Redesigning a nanobody against an Amycolatopsis polyketide cyclase

The target is a polyketide cyclase / dehydrase and lipid transport protein from an unclassified Amycolatopsis, or possibly one domain of it: MLAEAAGVVPRPPDEVFERLRGWLTAGGHPMRMDVDADRGFVAVQGGWWYRGEYRVTADPAGSRVEHRVVNAAEWGRWGVPLANRFFLGYREKVAAGFAGLLRELGGPE

The starting nanobody, numbered sequentially like the target: QVQLVESGGGLVQAGDSLRLSCAASGRTSDLSIMGWFRQAPGKERERVASIRTDSGITDYADSVKGRFTISRDNAKRTLYLQMNTLKPEDTAVYYCAAQDYVFRWYWGQGTQVTVSS

All structures and binding effects here are computed, and none has been measured.

The thing to know about F103L is that it is predicted to weaken the interaction greatly. In the binder's CDR3, F103 lies against target V44, Y50, R51, G52, H67 and V69. Leucine loses V44 and H67, so it may be a poor fit for the space the flat ring occupied. The starting design remains the incumbent.

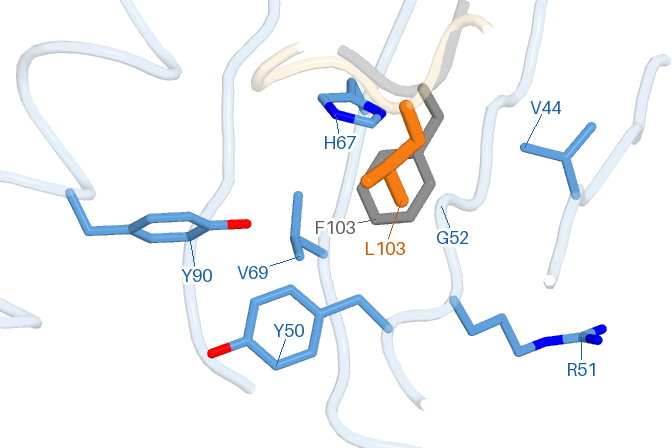
Binder F103L near target V44, Y50 and H67, with the old side chain gray, the new one orange and target residues blue. Throughout, dashed lines are the polar contacts of just the one model drawn; the discussion ignores those that don't recur across predictions.

My guess from the modelling is that R52N+W105Y leaves binding about unchanged. In CDR2, asparagine only grazes the target Y50 that arginine leaned on. In CDR3, tyrosine keeps tryptophan's contacts with target P30 and G46, reaches V44, and hydrogen bonds to W48 and the G46 backbone. Gains and losses may cancel, and the incumbent stays.

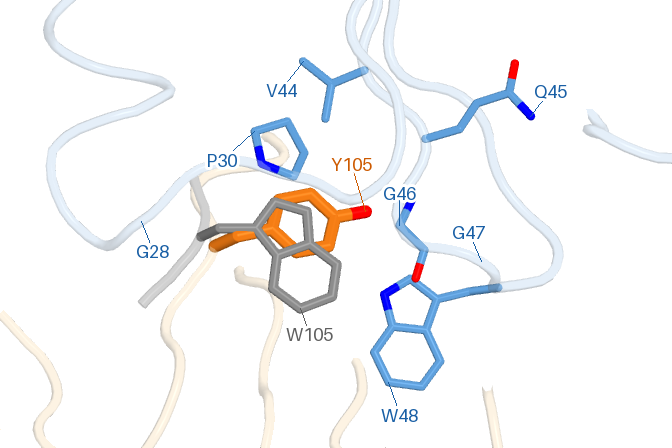
W105Y beside target P30, V44, G46 and W48.

Introducing W105H is expected to raise binding. Histidine keeps target P30 and trades G46 for W48, which binder Q99 now touches too. The smaller, more polar ring perhaps sits more comfortably among these target loops. This mutant becomes the incumbent.

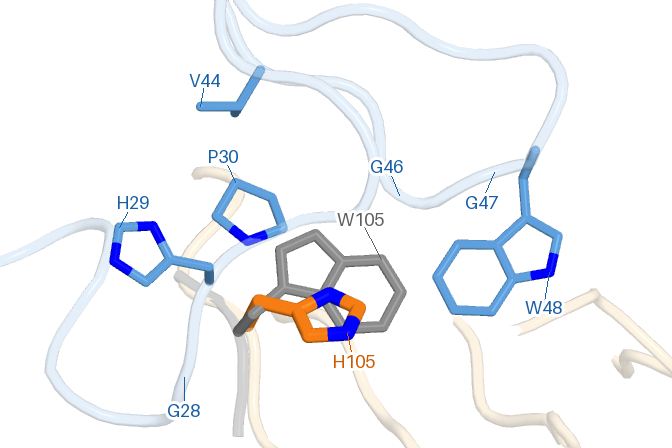
W105H with target P30, G46 and W48.

The R52N+S55T+F103G mutant looks, in the prediction, like a better binder than the incumbent. Glycine gives up all the ring's packing and instead makes a backbone hydrogen bond to target Y50. In CDR2, N52 leaves Y50, T55 gains a contact with target F86 that serine lacked, and D54 forms a salt bridge with target K93. Glycine may let the loop settle differently, but the credit belongs to the three substitutions together. All are carried forward.

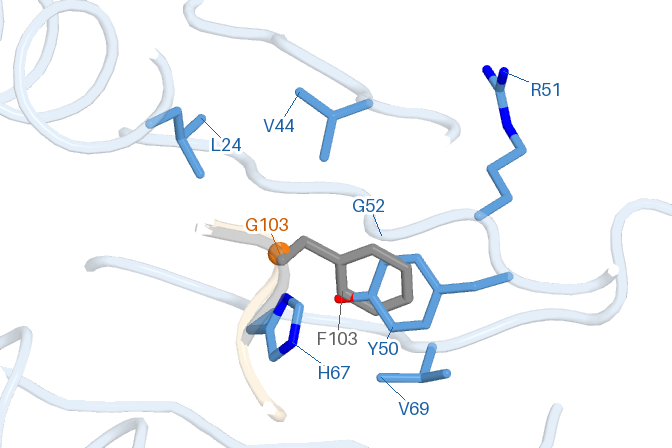
F103G among target V44, Y50, H67 and V69.

I33V is predicted to leave the interaction much as it is. Isoleucine in CDR1 touches target W48 and W49, while the shorter valine reaches only W48. The W49 contact seems dispensable, and the incumbent keeps I33.

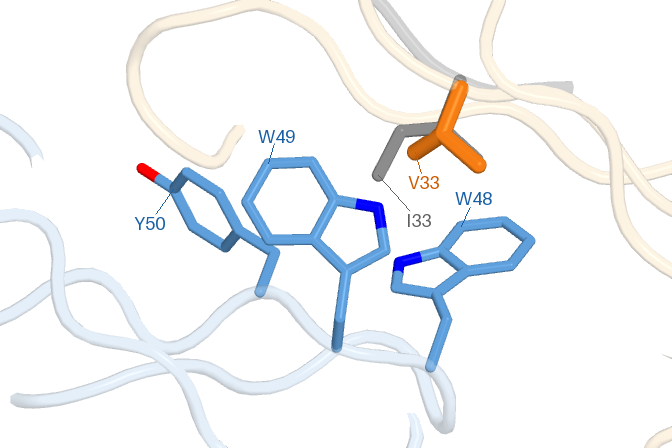
I33V next to target W48 and W49.

Going by the model, my guess is that Y101W weakens binding. Both rings rest on Y90, K93 and V94 of a target helix, but tryptophan lacks tyrosine's hydrogen bond to K93. Its larger ring may also fit this surface less well. Y101 stays.

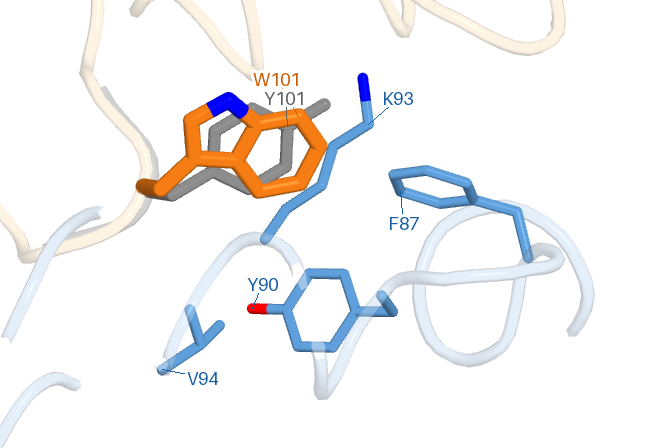
Y101W against target Y90, K93 and V94.

Introducing D54S+G103Y should, by the calculation, lower binding sharply. Serine cannot keep aspartate's salt bridge to target K93. Tyrosine packs into the area around target V44, Y50 and V69, but glycine's backbone hydrogen bond disappears, as does binder Q99's contact with Y50. Either substitution could be responsible, and neither is kept.

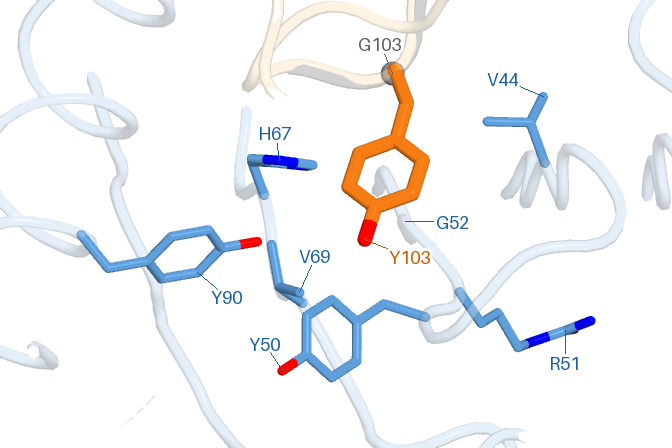
G103Y with target V44, Y50 and V69.

The I57S+Y101F+H105S mutant is modelled as neither better nor worse than the incumbent. Binder position 57 has no steady contact before or after. Phenylalanine retains the helix packing without the bond to K93. Serine at 105 holds only target P30, where the incumbent's histidine also meets V44 and hydrogen bonds to the G46 backbone. A new hydrogen bond from binder N52 to target W49 may compensate. The incumbent stands.

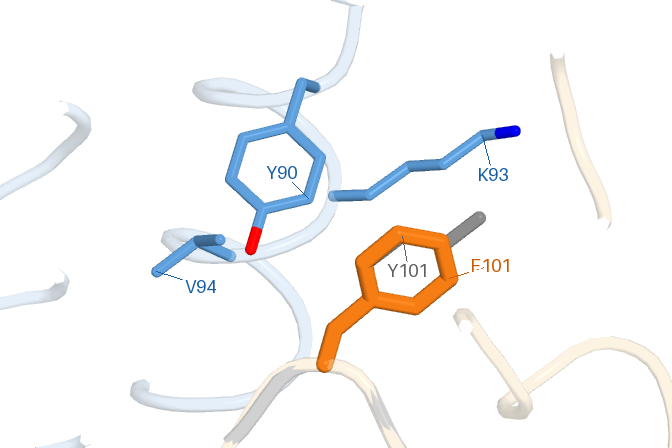
Y101F beside target Y90, K93 and V94.

The thing to know about I33L+G103F+H105E is that it weakens the predicted interaction a great deal. The whole nanobody shifts. L33 adds target F86 and Y90, F103 packs on Y50 in place of glycine's hydrogen bond, and E105 leaves P30 and V44 while bonding to the backbone of H29, G47 and W48. Meanwhile, binder framework residues F37 and R45 lose target M31. The new contacts apparently cannot replace the old arrangement, and the mutant is dropped.

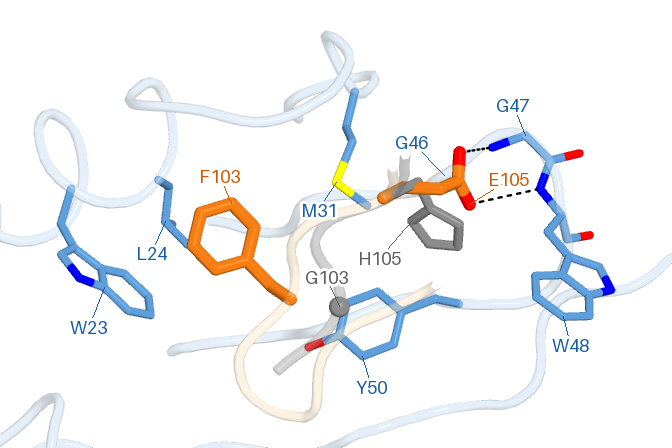
H105E and G103F near target G46, W48 and Y50, with the old binder laid onto the new pose.

My guess, from the computed result, is that Y101F alone leaves binding about the same. Removing the hydroxyl costs the hydrogen bond to target K93 but preserves packing on Y90, K93 and V94. This suggests that tryptophan's trouble was its shape more than the missing bond. The incumbent keeps tyrosine.

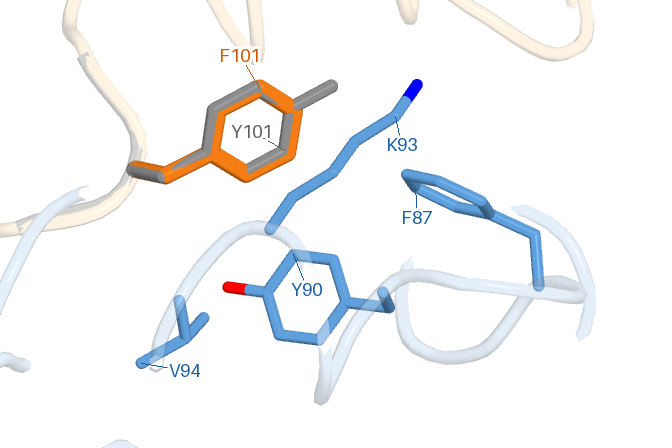
Y101F with target F87, Y90, K93 and V94.

Introducing G35A is expected to leave binding intact. The added methyl group in CDR1 turns a glancing contact with target W48 into real packing, while binder H105 loses its hydrogen bond to target G46. That may be an even trade, and G35 remains.

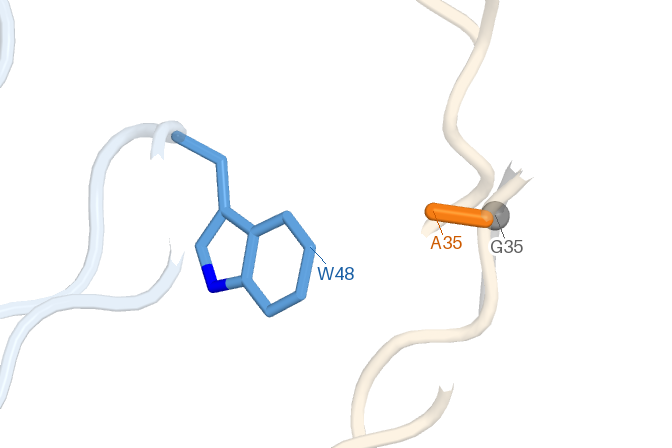
G35A beside target W48.

In the prediction, G103E looks like a far worse binder than the incumbent. Glutamate touches target V44 and G52 but loses the backbone bond to Y50, and binder Q99 lets go of Y50 too. A charge is probably costly in this largely nonpolar spot, and any side chain may disturb the arrangement glycine permits. Glycine stays.

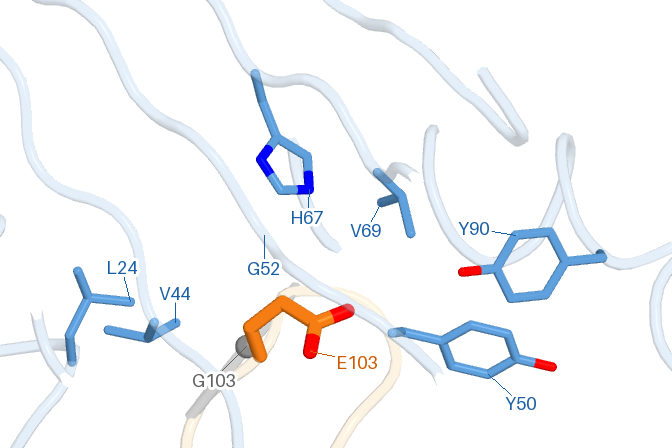
G103E among target V44, Y50 and G52.

Y101D+G103L+R104W is predicted to weaken the interaction severely. The substitutions remove the ring on the target helix, the glycine bonded to target Y50, and the arginine that packs on target W23 and bonds to its backbone. The model cannot place this mutant reliably, so there are no new contacts to explain the result. It is discarded.

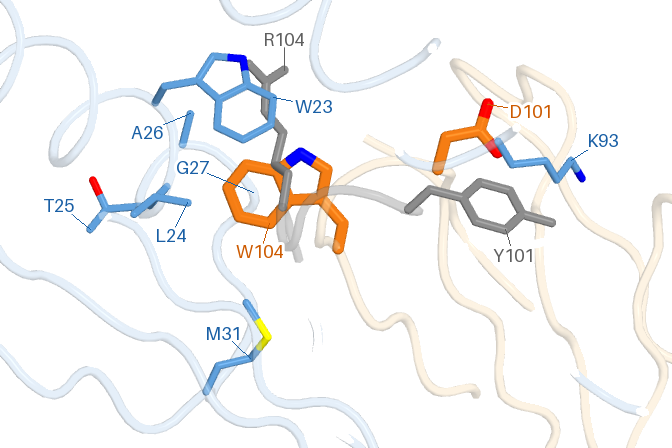
R104W and Y101D with target W23, L24 and K93.

My model-based guess is that S50R+I57R+H105N weakens binding. In CDR2, R50 packs on target W48 and W49, where serine only brushed W48, and R57 hardly reaches the target. N105 keeps just target P30. Binder I33 and Q99 lose interactions with W48, and binder R45 loses M31. Since serine at 105 was tolerated with the same lone contact, the arginines may share the blame. The incumbent holds.

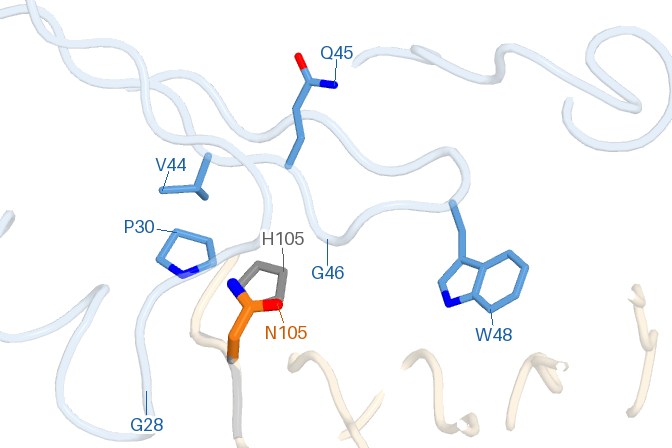
H105N near target P30, V44 and G46.

Introducing N52R+T55S+H105W will lower predicted binding steeply. These restore three starting residues while keeping G103. R52 only skims the target, S55 loses target F86, and W105 swaps V44 and the G46 hydrogen bond for packing on W48. The salt bridge from binder D54 to target K93 also goes. Glycine at 103 seems insufficient without these companions, so the incumbent keeps them.

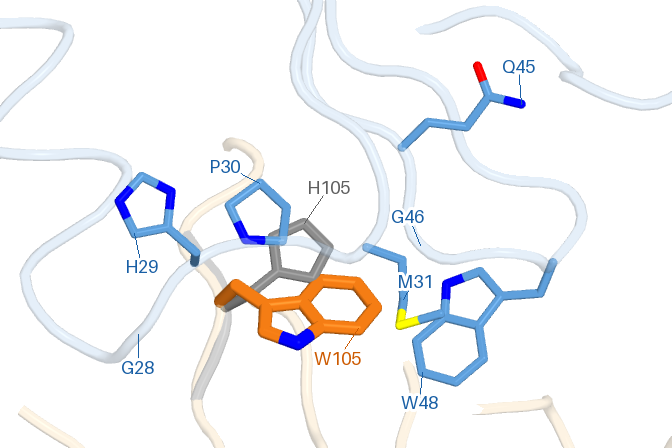
H105W beside target P30, G46 and W48.

The S50M+I57L mutant looks like a better binder than the incumbent in the model. Methionine packs on the target W48 that serine hardly met, and leucine reaches target P81, where isoleucine had no steady partner. Binder N52 and D59 also move onto W48 as F37 and Q99 leave it. Uncharged, greasy side chains plausibly suit these two target rings, though their separate contributions are unknown. This is the new incumbent.

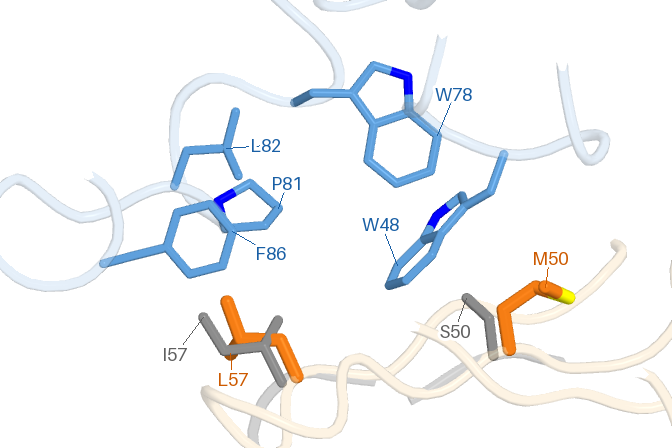
I57L and S50M with target W48, P81 and F86.

The thing to know about Y101I is that it is expected to weaken the interaction. Isoleucine touches the same target Y90, K93 and V94 as tyrosine, so the contacts do not explain the loss. A flat ring may cover the helix better than a branched chain. Y101 is retained.

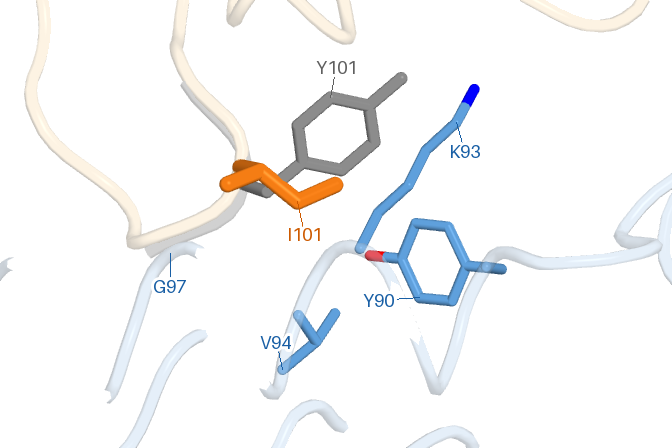
Y101I against target Y90, K93 and V94.

The best design carries S50M+R52N+S55T+I57L+F103G+W105H and is predicted to bind far better than the start, with a confidently modelled interface: QVQLVESGGGLVQAGDSLRLSCAASGRTSDLSIMGWFRQAPGKERERVAMINTDTGLTDYADSVKGRFTISRDNAKRTLYLQMNTLKPEDTAVYYCAAQDYVGRHYWGQGTQVTVSS

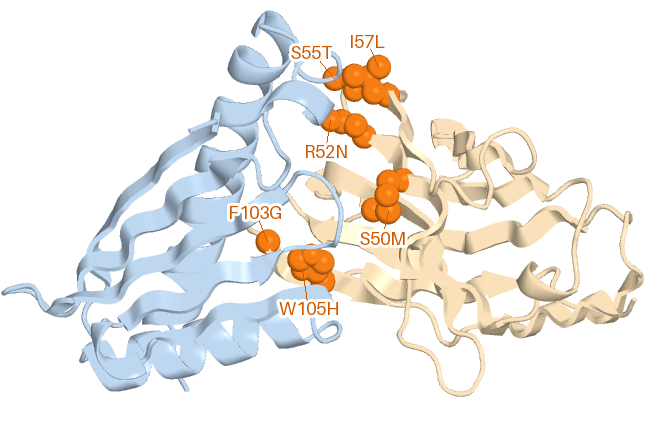
The final complex, with the target pale blue, the binder pale orange and side chains that differ from the start as orange spheres.

The predictions favor a CDR3 with a six-membered aromatic ring at 101, tyrosine or phenylalanine, against target Y90, K93 and V94. They favor glycine at 103, bonded to target Y50 and accompanied by binder N52 and T55, and histidine over tryptophan at 105, beside target P30, V44 and G46. Binder V102 on target G97 and F98, R104 on target W23, and framework F37, R45 and W107 on target M31 also carry the modelled interface, though none was tested alone.

In CDR2, the predictions favor the nonpolar pair M50 and L57 against target W48 and P81, with T55 on target F86 and acidic D54 facing target K93. Small changes at binder 33 and 35 make little difference. They argue against tryptophan or isoleucine at 101, against the arginine pair at 50 and 57, at least alongside N105, and most consistently against giving G103 a side chain again, since every mutant that does so is computed to bind far worse.